Client: How does a small helical binder grip a site where greasy side chains lie among charged ones, without burying an unpaired charge or crowding the surface? My target is a WYL domain-containing protein from Sphingomonadales.

Target sequence: MQQSPPDRRQTVETLSRAIAEWRMVNTTYNGEEMTLAPHQLFLRHDAMFVGAFNPGKNWRGPDDYRLSFFNLAGLGEVQIQTRGFRPLADYDGALPRPEDRSLFTLEPA

Starting binder: NEKLEKELNKLLKKHGRAPSREDTPEKREYLKKLADVMVKLEDAQKEYERLRKEVGKKDEKKLEKADLEKLIKILNDNEKFVDEYAELIRKQ

Predicted structure:
Amino acid sequence: MQQSPPDRRQTVETLSRAIAEWRMVNTTYNGEEMTLAPHQLFLRHDAMFVGAFNPGKNWRGPDDYRLSFFNLAGLGEVQIQTRGFRPLADYDGALPRPEDRSLFTLEPA
Amino acid sequence: NEKLEKELNKLLKKHGRAPSREDTPEKREYLKKLADVMVKLEDAQKEYERLRKEVGKKDEKKLEKADLEKLIKILNDNEKFVDEYAELIRKQ
Repeated sequence: MQQSPPDRRQTVETLSRAIAEWRMVNTTYNGEEMTLAPHQLFLRHDAMFVGAFNPGKNWRGPDDYRLSFFNLAGLGEVQIQTRGFRPLADYDGALPRPEDRSLFTLEPA
Repeated sequence: NEKLEKELNKLLKKHGRAPSREDTPEKREYLKKLADVMVKLEDAQKEYERLRKEVGKKDEKKLEKADLEKLIKILNDNEKFVDEYAELIRKQ
């Protein structure tokens, strides 16, 4: 089934709303389906990224939970879910690199 | 511009956090406006990087006035979008 590329503004708006409301999102990343807990949006040079927790990864335990970082250009359509999430316990809004520029972040619990 | 980046980071630490978790029409409209400005910032940065790479390929003596004017315009547009973004954060 052919889909139009996702509207980038709509993707950013949906992610911002999910961050604000602490809601999970369903999406694809480079063709792989996943459900994510988005925490932050930031710019790295000329590309926007979302930092999100992926509960589907093979984590050893909660102490090892970390954000993964996804280039928005690689995301398929983002669908906000009714299922919620709690921010990671140690989330403080930090960015992965010193050149990253924060655009939007959730308020830590 | 290093000063603008520092001021933006300071604003985000103080004001750039997500609004209340309630889903209201006012918050949805705010987030729509914020998303639009964030996309404008990304687009301005992409155009800046594209032109910077093109200018960087030229010999310094082959740089045209028009190349410099384009870079200056993009930097001014970027500052304008940062100002729009800051105003949206402040209205929260």

Consultant: We can weigh each set of replacements against the working design, meaning the best so far. Every structure and verdict on binding here is a modelled prediction, not a measurement.

Client: Take A18Y+D36R. The binder's loop residue A18 has no steady contact, and its D36 grazes target R9. Is the binder expected to become less sticky?

Consultant: Yes, it is predicted to be far less sticky. No reliable bound arrangement emerges, so contacts cannot explain why. Tyrosine may crowd the loop, or the new arginine may repel target R9.

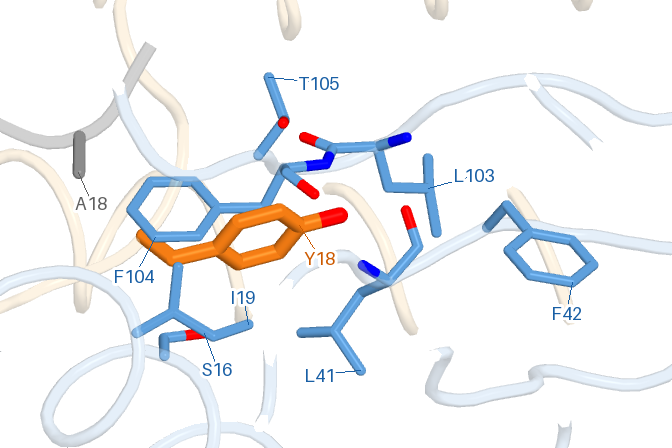
A18Y laid onto the earlier pose near target S16, F104 and T105, with the old side chain gray, the new one orange and target residues blue. These views use one predicted model apiece and draw its polar contacts as dashes; only those that persist from model to model count as bonds in the text.

Client: With A18N+D23E+E42R, is it predicted to bind better? Binder A18 is free, D23 lies against the like-charged target E21, and E42 forms a salt bridge with target R8, touches L43 and M48, and hydrogen-bonds to the M48 backbone.

Consultant: No, predicted binding is far worse. The model cannot place this binder with confidence, and no single replacement can be blamed.

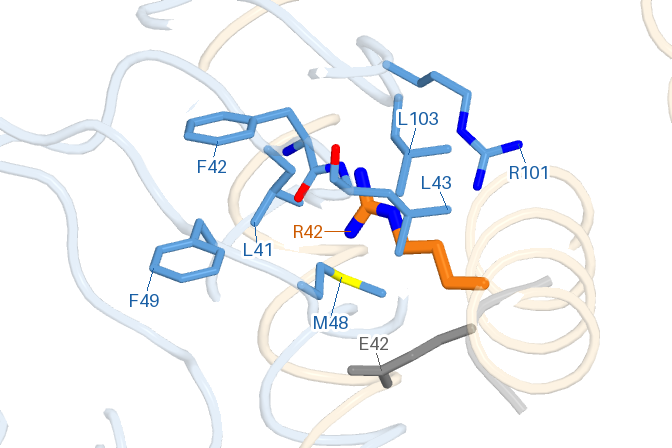
E42R laid onto the earlier pose near target L41, L43 and M48.

Client: What outcome do you expect for V39I+E69K? V39, on the binder's second helix, rests against target R8, R9 and V12, while E69, on the third, has no steady contact.

Consultant: Predicted binding improves, and this becomes the working design. I39 keeps the same neighbours and K69 stays off the interface. The pose shifts, bringing binder P19 against target E21 and W22. Isoleucine's extra carbon may fill the space better, though its effect is not isolated.

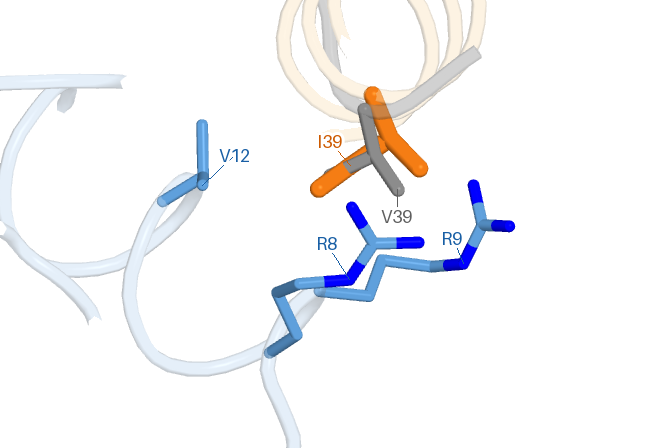
V39I beside target R8, R9 and V12.

Client: Is R17I+Y30I+I39Y expected to keep, gain or lose binding? Binder R17 brushes target W22 and R86, Y30 brushes target F104, and I39 sits against target R8, R9 and V12.

Consultant: It is likely to lose a great deal, and no dependable complex is predicted. Tyrosine could be too large for a spot that accepts valine and isoleucine, but the other replacements may contribute.

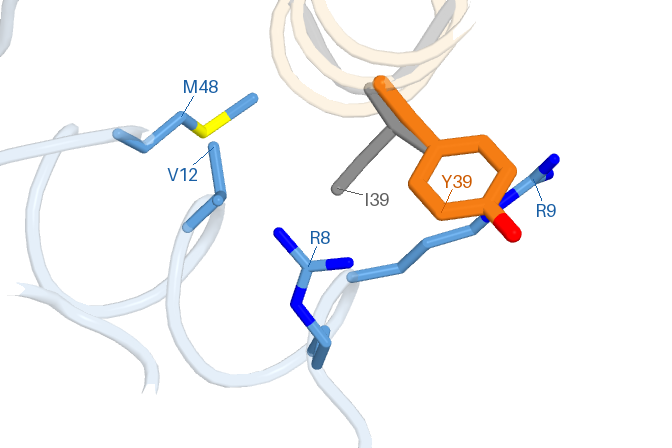
I39Y near target R8, R9, V12 and M48.

Client: Would you expect E54K+D67N to loosen the hold? Neither binder residue, on the second and third helices respectively, contacts the target steadily.

Consultant: No, the predicted hold tightens greatly, so both are carried forward. The new residues make no steady contact either, but the pose shifts. On the binder's first helix, E5 gains a salt bridge with target R101, and L8 and L12 settle against that arginine, while the loop gives up some contacts with target E21 and W22. Removing two negative charges may favor this pose, but any effect is indirect.

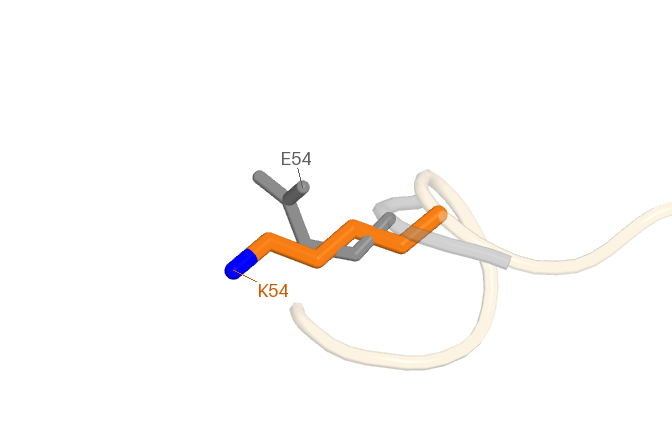
E54K, with no target residue close enough to be drawn.

Client: Does A18V+E42S help or hurt? Binder A18 now touches target A20 and F104 and shares a backbone hydrogen bond with T105. E42 retains its contacts with target R8, L43 and M48.

Consultant: Neither, by prediction, so the working design stands. V18 touches target A20, F104, T105 and L106, without that hydrogen bond. S42 loses the salt bridge and only skims its neighbours. Either the bridge is dispensable or valine's wider contact offsets the loss.

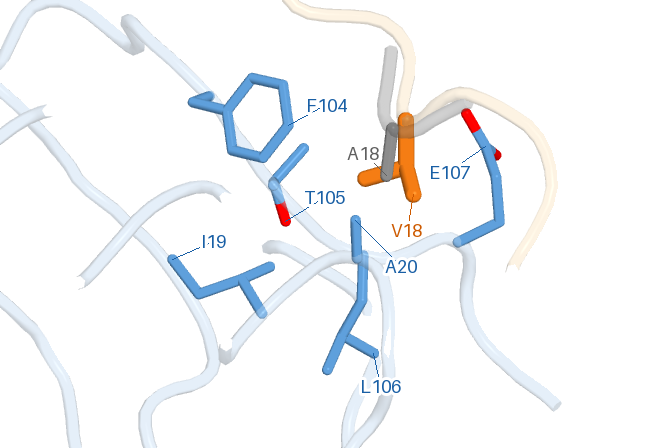
A18V among target A20, F104, T105 and L106.

Client: With G16I+L31Y+L41I, is the modelled binder less sticky? Its G16 makes a backbone hydrogen bond with target T105, L31 lies on target S16, R17 and F104, and L41 skims target L43 and L103.

Consultant: Yes, much less sticky in the prediction. I16 touches target T105 without the hydrogen bond, Y31 trades target F104 for A20, and I41 meets target L103. Binder A18 also loses its bond to T105, and binder R17 its salt bridge to target E107. Added bulk plausibly pushes the loop off the target's strand.

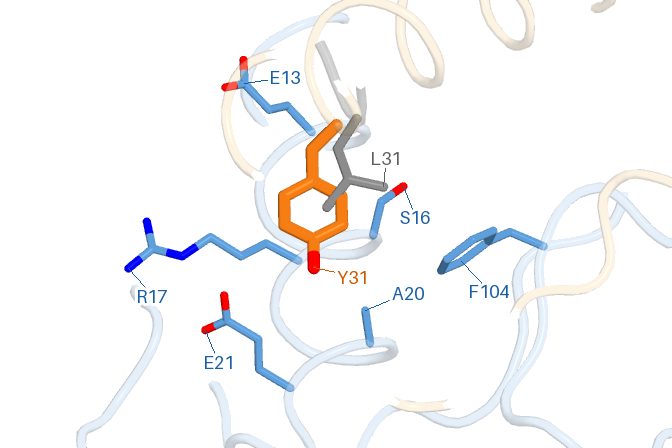
L31Y near target S16, R17, A20 and F104.

Client: Does S20D+A35L improve predicted binding? The binder's S20 just reaches target A20, and its A35 nestles against target V12 and E13.

Consultant: No, binding is expected to be far worse, with no trustworthy pose. Alanine lets two helices approach closely, and leucine may hold them apart. The new loop charge is also a suspect.

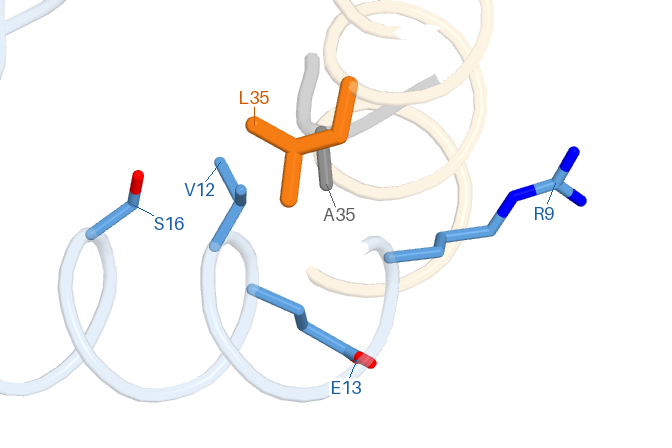
A35L facing target V12, E13 and S16.

Client: What is the expected outcome of E5D+A35W? Binder E5 pairs with target R101, and A35 faces target V12 and E13.

Consultant: Computed binding is severely impaired. D5 keeps the salt bridge, and W35 keeps alanine's neighbours while adding a hydrogen bond to target S16. However, binder K27 loses its salt bridge to target E21, and A18 leaves target A20. As with leucine, I infer that bulk at position 35 disturbs the fit.

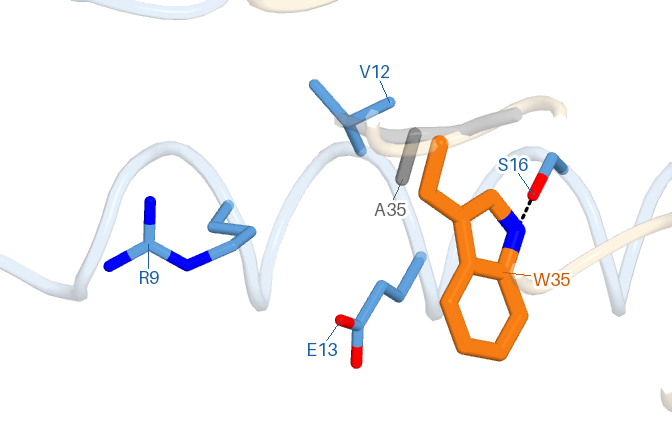
A35W beside target V12, E13 and S16.

Client: Is L12Q+R17F+R21A expected to keep, gain or lose binding? Binder L12 leans on target R101, R17 bridges to target E107, and R21 lies along target E21 and W22.

Consultant: It is predicted to lose binding. Q12 only grazes target R101 and S102, F17 grazes F104 and T105, and A21 has no steady partner. Three contacts fade together, including a charge pair that phenylalanine cannot supply, so they may share the cost.

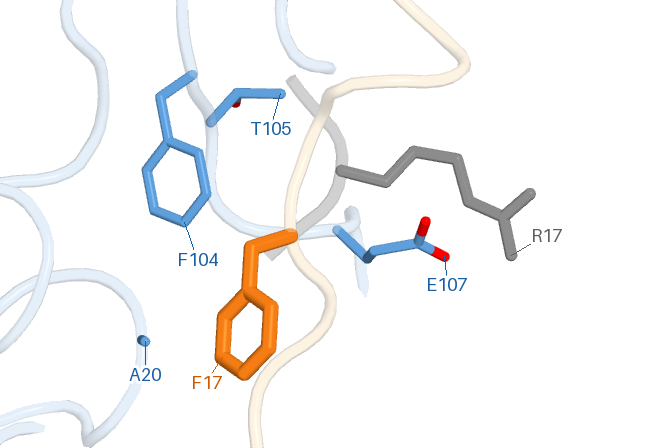
R17F near target F104, T105 and E107.

Client: Would you expect R21Y+L31S+Q45N to loosen the hold? Binder R21 touches target E21 and W22, L31 covers target S16, R17 and F104, and Q45 hydrogen-bonds to the backbone of target H45.

Consultant: Yes, the modelled hold loosens. N45 preserves that bond, but Y21 and S31 make only glancing contacts, and binder K27 loses its bridge to target E21. Serine is probably too small and polar to cover target F104 as leucine does.

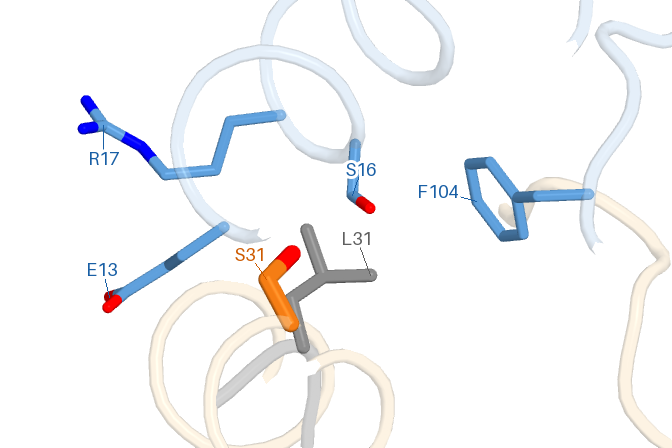
L31S near target E13, S16, R17 and F104.

Client: Does K32T+L34A+E42R help or hurt? Binder K32 rests on target E13 and L34 on target F104. E42 pairs with target R8 and touches L43 and M48.

Consultant: It is predicted to help, and becomes the working design. T32 hydrogen-bonds to target E13, while A34 loses contact. R42 still lies on target L43 and M48, but puts a positive charge near R8, and binder D43 loses its bridge to R8 too. The new hydrogen bond may compensate, though the contacts don't fully explain the gain. E42R also appeared in a far worse design, so its context seems to matter.

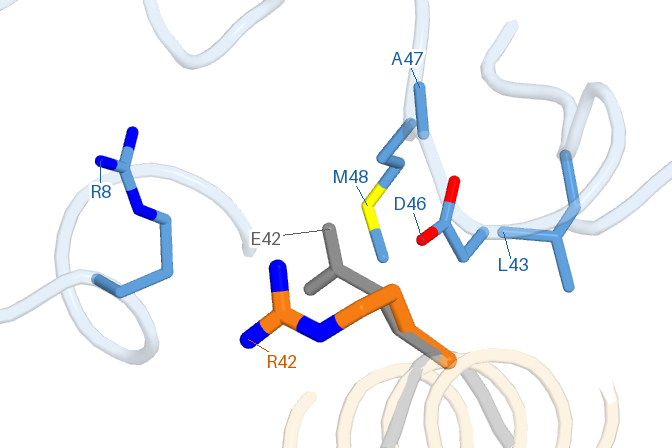
E42R beside target R8, L43 and M48.

Client: Is L12F+A18P expected to make the binder less sticky? Its L12 touches target R101, and A18 touches target A20 and F104 while bonding to the T105 backbone.

Consultant: Yes, predicted stickiness drops sharply. F12 still meets target R101, but P18 touches only E107. Proline restricts the backbone and lacks an amide hydrogen. Since V18 was tolerated without the T105 bond, I suspect a reshaped loop and the lost contact with target A20 and F104, though F12 may contribute.

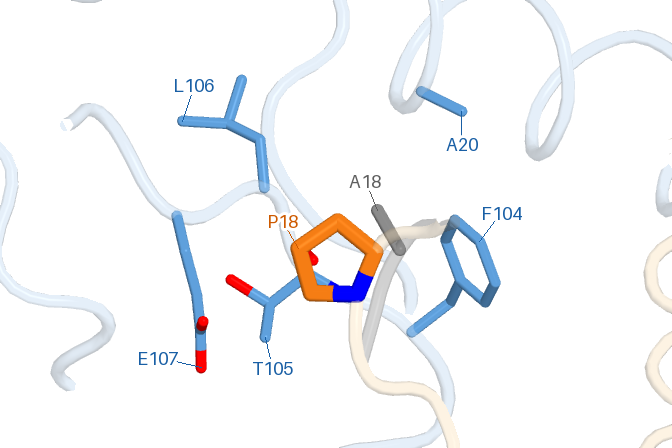
A18P near target F104, T105 and E107.

Client: Is L8Y+L41V+R42I predicted to bind better? Binder L8 lies on target R101, L41 on target L103, and R42 on target L43 and M48, close to R8.

Consultant: No, it is computed to bind far worse. Y8 leaves target R101 and V41 scarcely reaches L103. I42 touches target L43, D46, A47 and M48, and binder D43 regains its bridge to R8. Those gains apparently cannot make up for the two leucines.

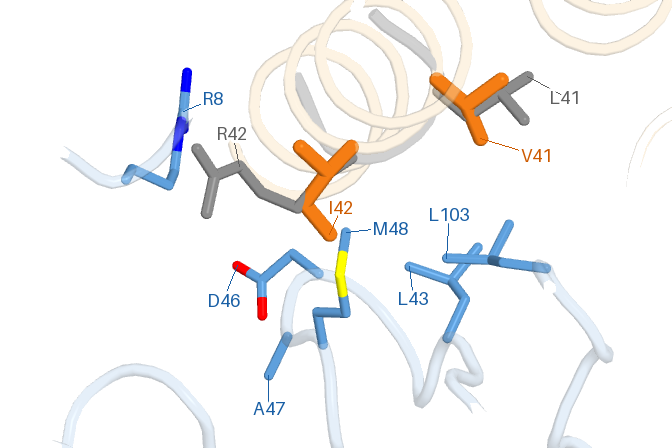
R42I and L41V near target R8, L43, M48 and L103.

Client: What do you expect from G16V+A18G+R28Q? Binder G16 and A18 both bond to the backbone of target T105, A18 also touches A20 and F104, and R28 lies against the like-charged target R17.

Consultant: Predicted binding is greatly impaired, and the model finds no convincing placement. Valine may crowd position 16, as isoleucine seemed to, and glycine at 18 may slacken the loop. Any benefit from removing the repulsion is hidden.

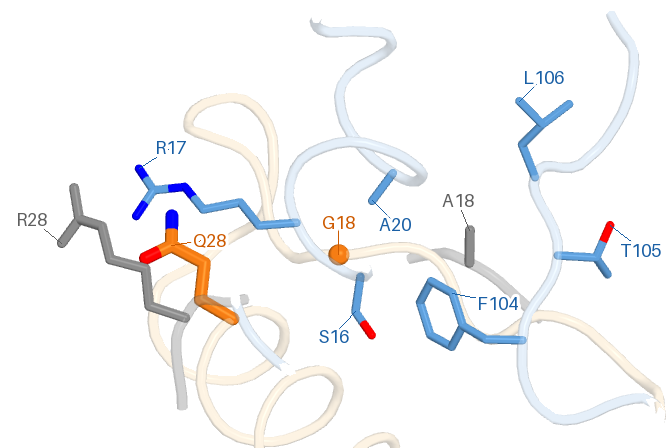
A18G and R28Q laid onto the earlier pose near target R17, A20, F104 and T105.

Client: Is R21V+M38Y predicted to keep, gain or lose binding? Binder R21 touches target E21 and W22, and M38 sits among target V12, L41, L103 and F104.

Consultant: It is expected to lose binding. V21 only brushes its neighbours, while Y38 retains methionine's partners. A rigid ring may suit this greasy hollow less well, but every design replacing R21 has weakened its contacts and fared worse, so tyrosine need not be responsible.

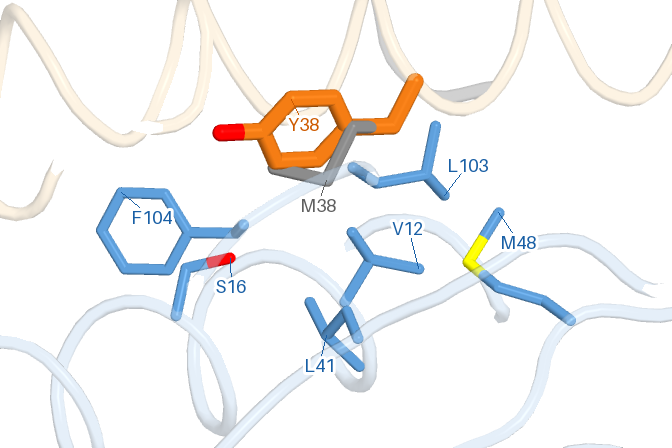
M38Y among target V12, L41, L103 and F104.

Client: Which design comes out best, and what does this target want?

Consultant: The best carries K32T+L34A+V39I+E42R+E54K+D67N+E69K, with a confidently modelled interface and far better predicted binding than the start.

Final binder: NEKLEKELNKLLKKHGRAPSREDTPEKREYLTKAADVMIKLRDAQKEYERLRKKVGKKDEKKLEKANLKKLIKILNDNEKFVDEYAELIRKQ

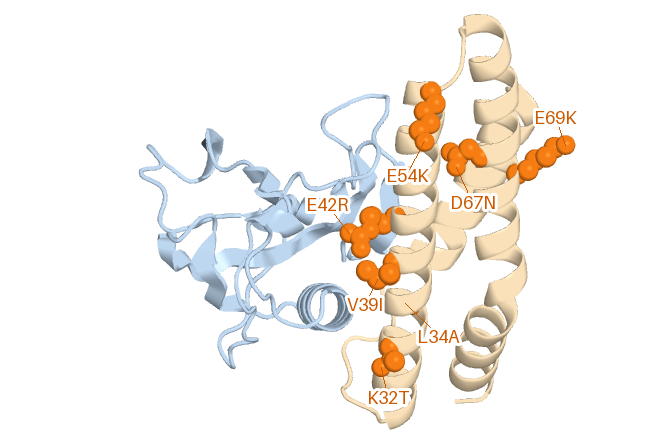
The whole final complex, with the target pale blue, the binder pale orange and side chains that differ from the start as orange spheres.

Consultant: The predictions favor aliphatic side chains along the binder's second helix: L31 over target F104, M38 in the hollow around target V12 and L103, I39 by target R8 and R9, and L41 on target L103. Binder position 35 seems to need something as small as alanine, and T32 offers target E13 a hydrogen bond. Position 42 can do without an acid.

They also favor glycine at binder position 16 and alanine or valine at 18, beside target T105. Around these, binder R17 pairs with target E107, R21 and K27 meet target E21, and E5, L8 and L12 surround target R101.

Avoid bulk at binder positions 16 and 35, proline at 18, and stripping away the leucines or loop arginines. Because the replacements came in groups, these preferences are inferences, and the largest predicted gain came from removing acidic residues away from the interface.